Side-chain changes in a minibinder against a ThsB TIR-like protein

The target is a Thoeris protein ThsB TIR-like domain-containing protein from unclassified Candidatus Margulisiibacteriota, possibly a single domain of it.

Target sequence: MKNKTLYCSYYYKHRSEYDNITKIYAGTGSLSIQNKDFCEDNPRKLLTQMQLEIQNYMNPADTLVMLIEDDTHNKGLAQFMINYAAQKDKEVVAIFLPGKALCKIPPALIDLNFKRYKKLSLIKYDDESIIDSLNGIYSWDD

Starting design, an 82-residue minibinder: GKKKVKFSVDVDIGDDDDPQDVFDEARDKLQEKIRKYLKDELGIDDEDKYSFSDLDLVLLKFKNIKGKIFHREVELIVKEDD

Folding the sequences together gives this model.
Amino acid sequence: MKNKTLYCSYYYKHRSEYDNITKIYAGTGSLSIQNKDFCEDNPRKLLTQMQLEIQNYMNPADTLVMLIEDDTHNKGLAQFMINYAAQKDKEVVAIFLPGKALCKIPPALIDLNFKRYKKLSLIKYDDESIIDSLNGIYSWDD
Amino acid sequence: GKKKVKFSVDVDIGDDDDPQDVFDEARDKLQEKIRKYLKDELGIDDEDKYSFSDLDLVLLKFKNIKGKIFHREVELIVKEDD
């Protein structure tokens, strides 16, 4: 687990939750990489450029960390990140923000759950859960 | 103090079921169990006056059991004065 590189995906309005995750992780591991733009407001040119940038940031990362909230399921870039991470055999840690336990789920996460992707963790926003998942504890231990 | 109430559902996964439909069924069933609890135990029966995102709901389980059963479990945290 030690020296993991994280790619953290979150909307800017949840920066404080991201900052807390980086504080939790700073004592145990590697640099988190921020992605501040989940919006597809300019889909013509920026989408392909954003996908290339995301790939470049994610390529050295061991783990995709994604903060899940009400709008995440509608964001094409979120689906792209989840699918790319799984394609590259990376860990996927989806953290459901407070109050969001029943929000709509990104289709790419639904697909990974149905395929029983080994490196998938679906967790609550809680210090112990975050630490455990970043240390490699998987959702499928039954 | 605080009171914790768990809600869970199992939804069968058919061979041709759309995964999204399975997820939606589980979510709807959980919401109905929570609505019933709020009405029966807390006296809150005006569904227009609350949103599930305002409730202190915590994800507990989110599992595909051997490709046959989708299991979902959440916990509602309720503050009570004795």

The site on the target includes a loop carrying A101, L102 and I105, a helical stretch with I110, N113 and F114, and the strand residues F96, L122, I123 and K124. The binder meets it mainly through helix 1 and strand 2. All structures and binding outcomes here come from computation, not measurement. Each step starts from the best design so far and is compared with it, and changes carry forward only where stated.

1. The binder takes P19R in helix 1 and L57A in strand 2. P19 rests against target F114, and L57 against target L102. The pair is predicted to weaken binding. R19 keeps the F114 contact and forms a salt bridge with target D111, while A57 leaves L102 and only grazes target G99 and A101. Lost hydrophobic contact may outweigh the new bridge, but the two effects are not separated.

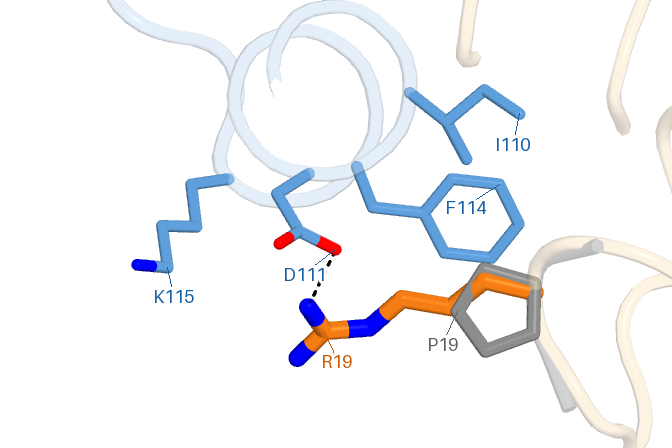
P19R beside target I110, D111, F114 and K115, with the old side chain gray, the new one orange and target residues blue. Dashes in these pictures mark polar contacts in a single prediction; only those that persist from model to model count as bonds in the text.

2. F62I changes a strand 2 residue that lies against target I105 and L122. Predicted affinity rises, and the change is kept. I62 retains L122 and exchanges I105 for target F96. A compact, beta-branched side chain probably suits both the strand and this hydrophobic patch better than a ring.

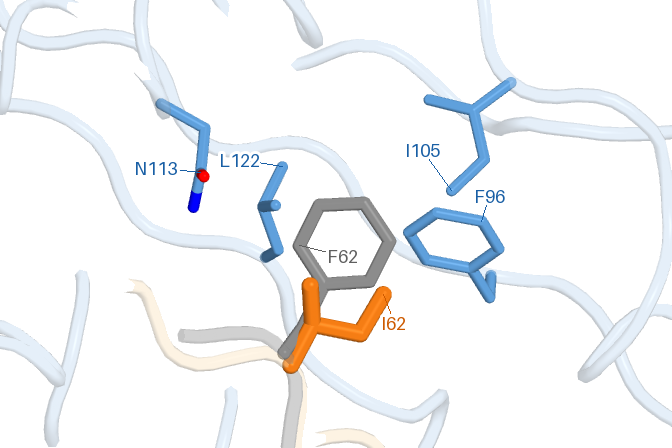
F62I among target F96, I105, N113 and L122.

3. I13V shortens a binder loop residue that contacts target F114. Predicted binding is about the same. V13 still reaches F114, so the extra carbon seems dispensable. Nearby, binder N64 loses its hydrogen bond to target N113, while the backbone of binder I62 gains one.

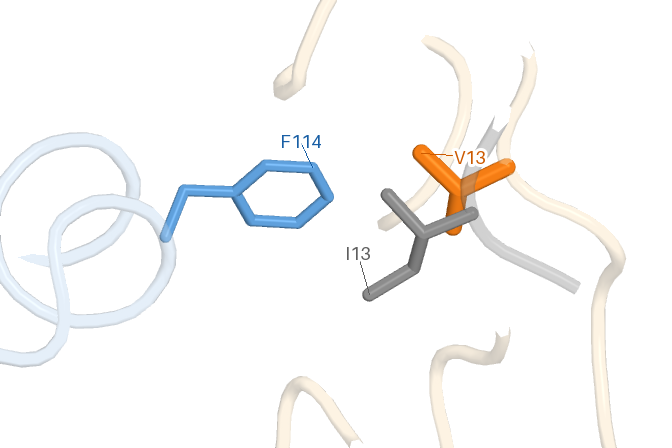
I13V next to target F114.

4. I13V is paired with R27F in helix 1. I13 touches target F114, and R27 here leans on target L102. The modelled interface deteriorates, although both new residues keep those partners. Since I13V alone is neutral, R27F is the likelier cause, perhaps because a rigid ring lacks arginine's flexibility and hydrogen-bond donors.

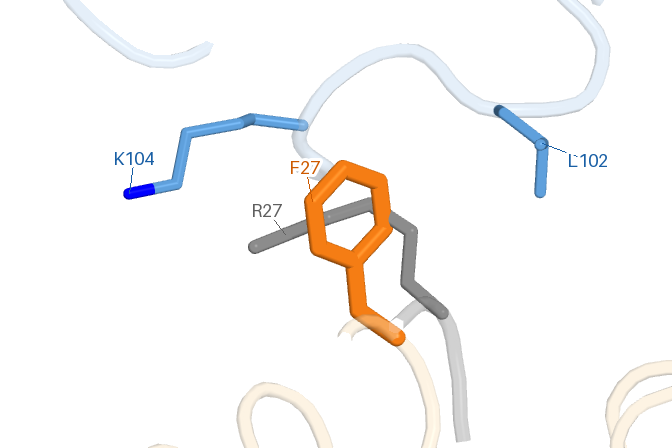
R27F with target L102 and K104.

5. L57A is combined with F70Y in strand 3. L57 sits against target L102, and F70 only brushes target N113. This design is predicted to bind more weakly. A57 again loses L102, and Y70 makes only glancing contact with target I105 and N113. The shared change with step 1 casts suspicion on L57A, though it is never tested alone.

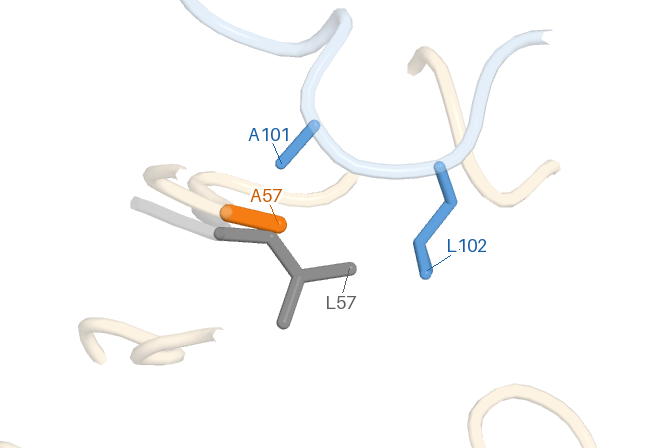
L57A beside target A101 and L102.

6. K66R alters a binder loop residue at the fringe of target R116. Predicted affinity holds steady. R66 skims target R116 and D142 without forming a salt bridge, which may be why the swap matters little.

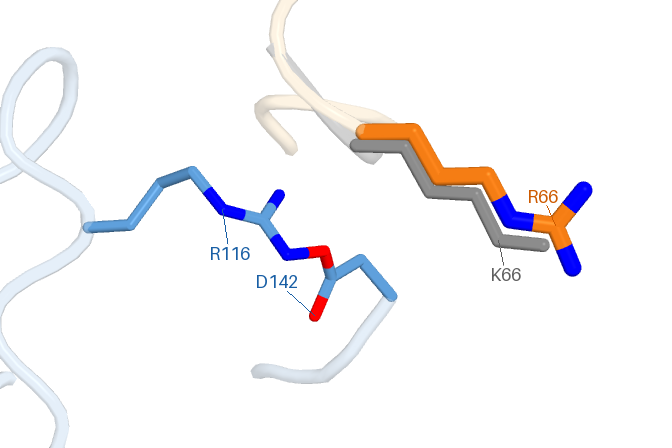
K66R near target R116 and D142.

7. K66R now comes with F70L. K66 and F70 lightly touch target R116 and N113, respectively. The pair is predicted to strengthen binding, and both changes join I62 in the best design so far. R66 and L70 make the same faint contacts, which leaves the gain unexplained. Step 6 points to F70L, alone or in concert with R66.

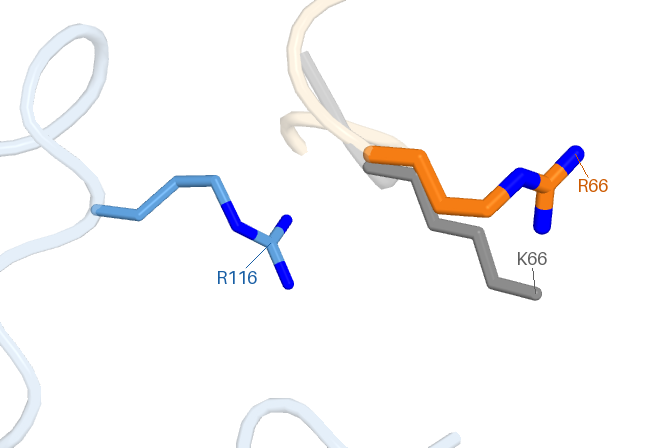
K66R alongside target R116.

8. R72M replaces the strand 3 arginine that hydrogen-bonds to the backbone of target A101. Predicted affinity falls sharply. M72 has no lasting contact with the target, and binder R27 also loses its hydrogen bond to the target L102 backbone. Methionine's side chain cannot donate a hydrogen bond, so an anchor on this target loop is probably gone.

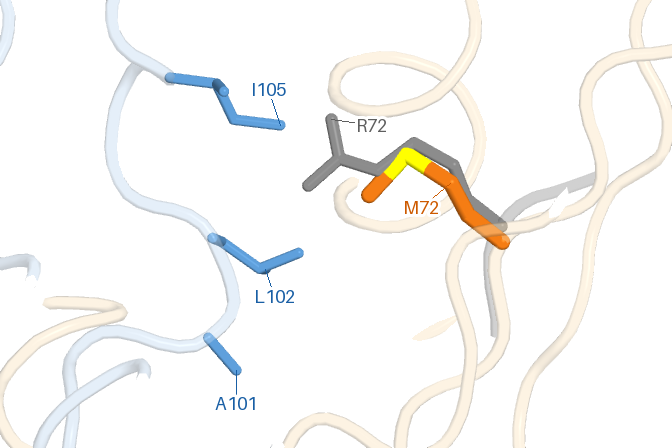
R72M with target A101, L102 and I105.

9. R27Y and L59G are made together. R27 bonds to the target L102 backbone, while L59 in strand 2 nestles among target F96, A101 and I123. The combination is predicted to diminish binding. Y27 and G59 hardly reach the target, and binder L60 takes over the former partners of L59. That suggests a shifted strand, but either change could be responsible for the loss.

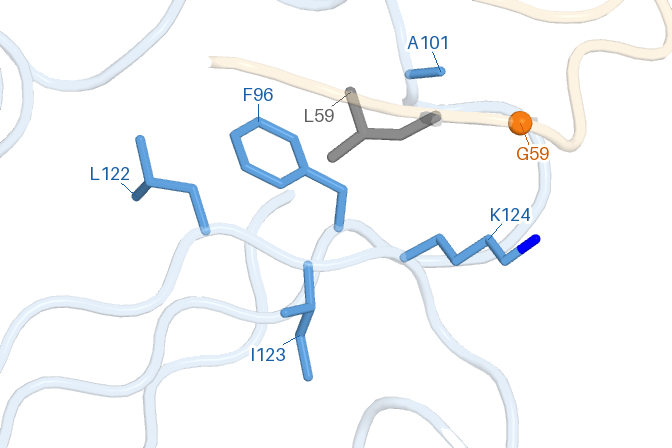
L59G among target F96, A101, L122, I123 and K124.

10. Helix 1 takes Q20I and F23W. Q20 grazes target P107 and I110, and F23 lies across target I105, I110, N113 and F114. The modelled interface is about as good as before. I20 settles against P107, while W23 keeps only I105 and I110, and binder L70 meets F114. Gains and losses may cancel.

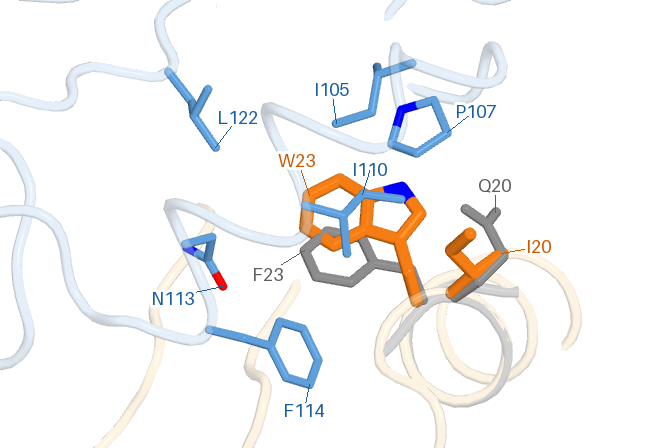
F23W and Q20I with target I105, P107, I110, N113, F114 and L122.

11. F52Y adds a hydroxyl to a binder loop residue that now only skims target G99 and L102. Predicted affinity is essentially unchanged. Y52 stays just as peripheral, and its hydroxyl apparently finds no partner on the target.

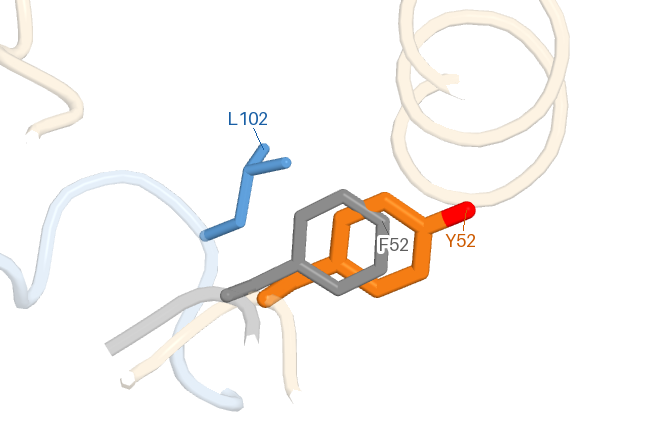
F52Y near target L102.

12. R66Y puts a ring at the loop position that brushes target R116. Predicted binding stays level. Y66 makes only slight contact with target R116 and D142, suggesting that this edge position needs no positive charge.

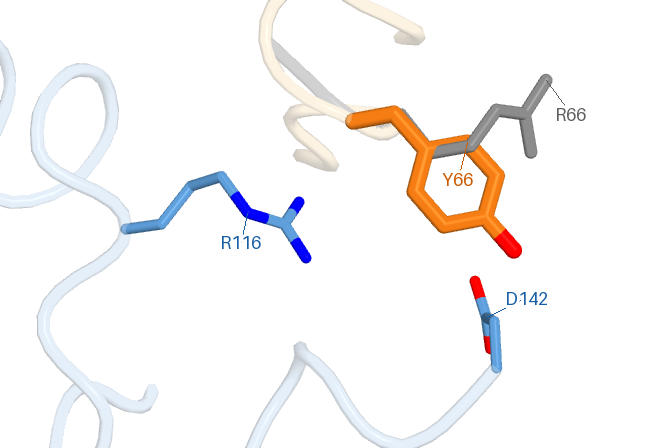
R66Y beside target R116 and D142.

13. F23L replaces the helix 1 ring that contacts target I105, I110, N113 and F114. The change is predicted to weaken binding. L23 keeps the hydrophobic partners but not N113, and binder R27 and N64 lose their hydrogen bonds to target L102 and N113. Leucine may be too small to fill this broad patch without disturbing its neighbours.

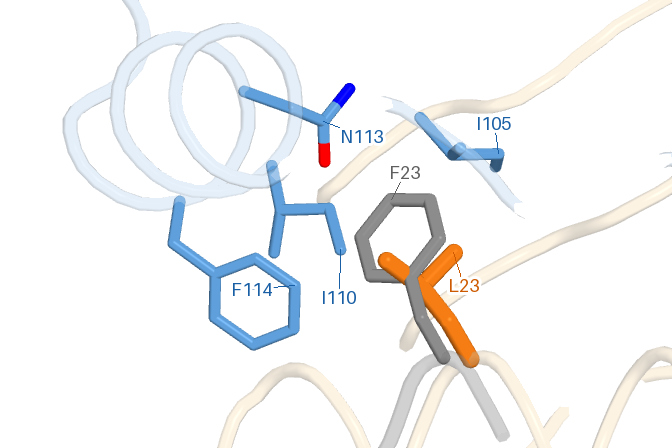
F23L among target I105, I110, N113 and F114.

14. I62N places an amide where isoleucine meets target F96 and L122. The modelled interface deteriorates markedly. N62 keeps L122 and bonds through its backbone to target N113, but loses F96. The likely cost is burying a polar side chain in hydrophobic surroundings.

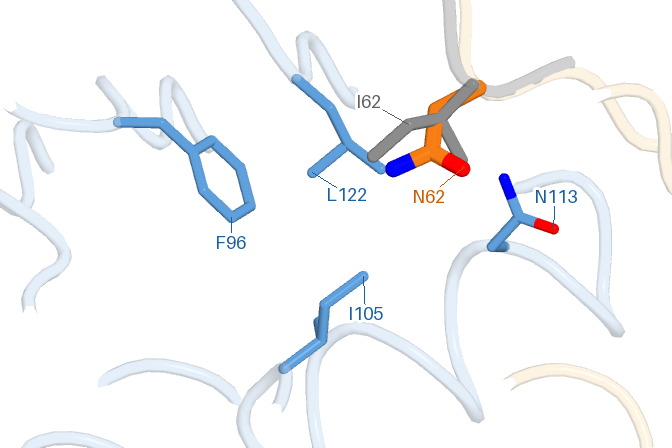
I62N with target F96, I105, N113 and L122.

15. N64D changes a strand 2 residue that hydrogen-bonds to the target N113 backbone, rests against target R116 and bonds to R116 through its own backbone. The design is predicted to bind far more weakly. D64 keeps the backbone bond to R116 and meets target W140, but the N113 bond disappears. That bond is also lost in step 3 at no cost, so the larger problem may be a negative charge facing backbone carbonyls.

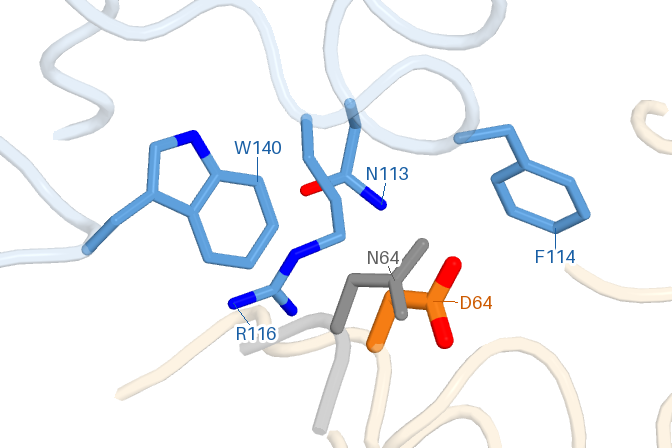
N64D beside target N113, F114, R116 and W140.

16. I62F restores the starting residue where isoleucine contacts target F96 and L122. Predicted affinity falls steeply. The ring returns to target I105 and L122 and gives up F96. This agrees with step 2 and again suggests a poor fit for a bulky aromatic group.

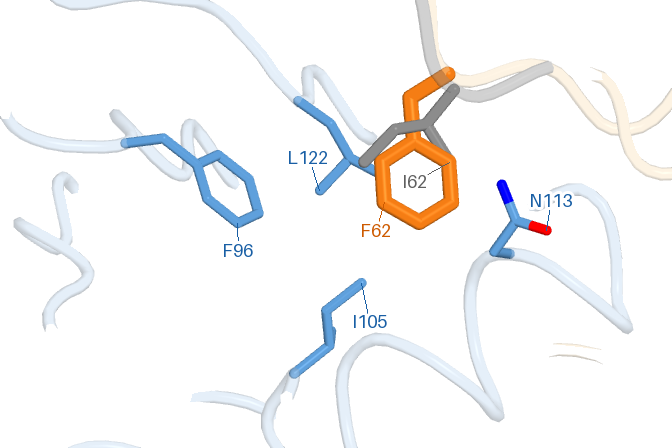
I62F among target F96, I105, N113 and L122.

17. Q20I is paired with I62V. Q20 lightly touches target P107 and I110, and I62 contacts target F96 and L122. Predicted binding scarcely moves. I20 rests against P107, and V62 keeps only L122. Beta-branched, nonpolar character may matter more than reaching F96, although I20 could be masking a loss.

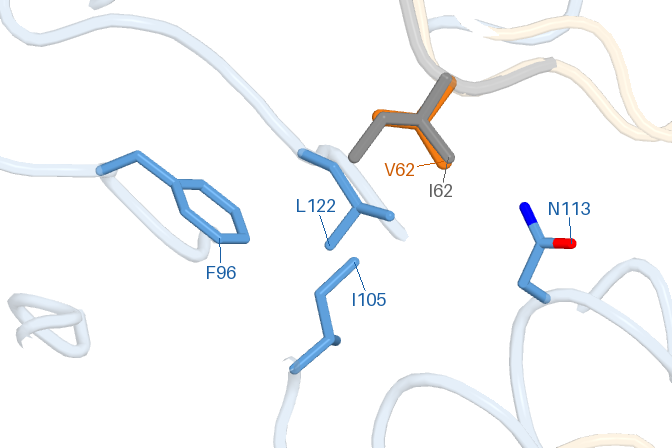
I62V with target F96, I105, N113 and L122.

18. R72L puts leucine in place of the arginine bonded to the target A101 backbone. The change is predicted to diminish binding greatly. Like methionine, L72 finds no stable contact, and binder L59 again loses target I123. Hydrophobic bulk appears to be no substitute for arginine's reach and polar tip.

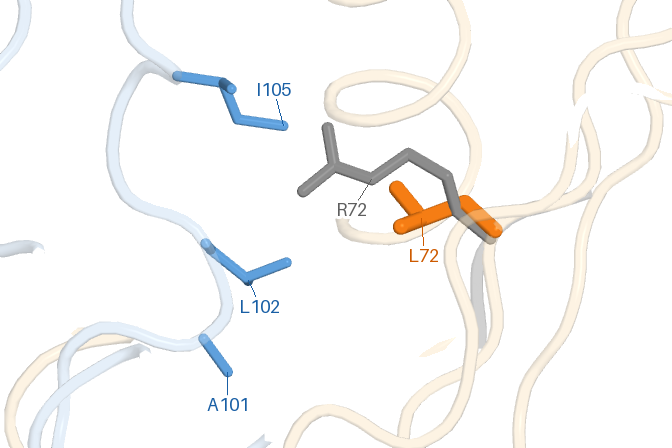
R72L near target A101, L102 and I105.

19. L59V shortens the strand 2 residue lying among target F96, A101 and I123. Predicted affinity is about the same. V59 keeps F96 and A101 but loses I123, and the salt bridge from binder K63 to target D142 disappears. Neither lost contact seems essential.

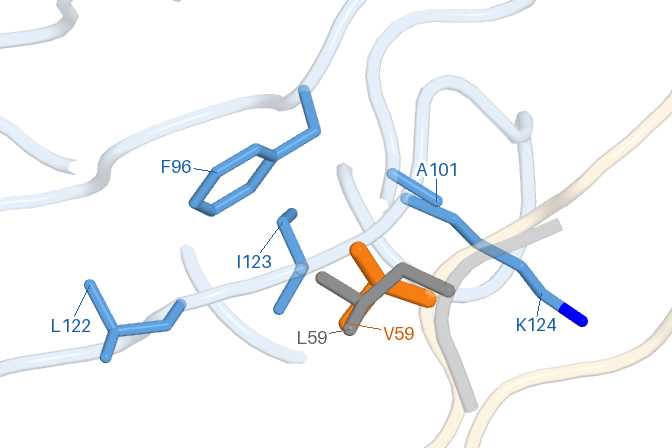
L59V among target F96, A101, L122, I123 and K124.

The best design overall comes from step 7 and carries F62I, K66R and F70L. It is predicted to bind much more tightly than the start, and its interface is modelled with confidence.

Final design: GKKKVKFSVDVDIGDDDDPQDVFDEARDKLQEKIRKYLKDELGIDDEDKYSFSDLDLVLLKIKNIRGKILHREVELIVKEDD

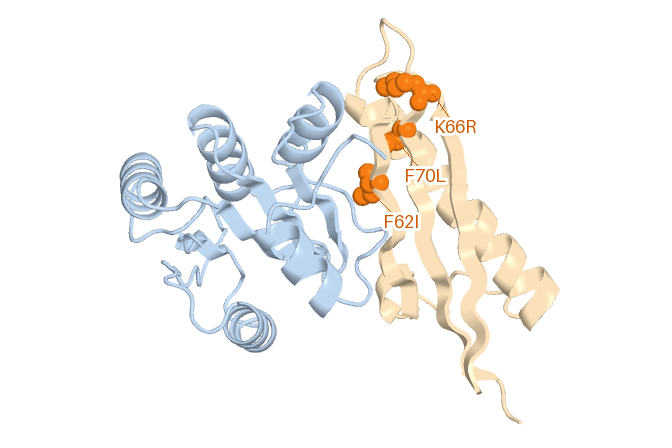
The final complex, with the target pale blue, the binder pale orange and the side chains changed by F62I, K66R and F70L as orange spheres.

The predictions favor a binder that covers the target's hydrophobic surface and offers hydrogen bonds to its backbone. The clearest preferences are at binder positions 62, 64 and 72. Position 62, facing target F96 and L122, favors isoleucine, with valine possibly tolerated. Position 64 favors asparagine beside target N113 and R116, and position 72 favors arginine reaching the target A101 backbone.

Around these, the models favor a large aromatic at binder position 23, over target I105 and I110, and leucine or valine at 59, against target F96 and A101. Less directly, they support binder R27 and L57 beside target L102, and leucine at 70. Binder I13, P19 and V22 cover target F114, while peripheral positions 52 and 66 tolerate the substitutions tried.

The predictions argue against phenylalanine or asparagine at binder position 62, aspartate at 64, nonpolar residues at 72 and leucine at 23. On the weaker evidence of paired changes, they also disfavor aromatics at 27, alanine at 57 and glycine at 59.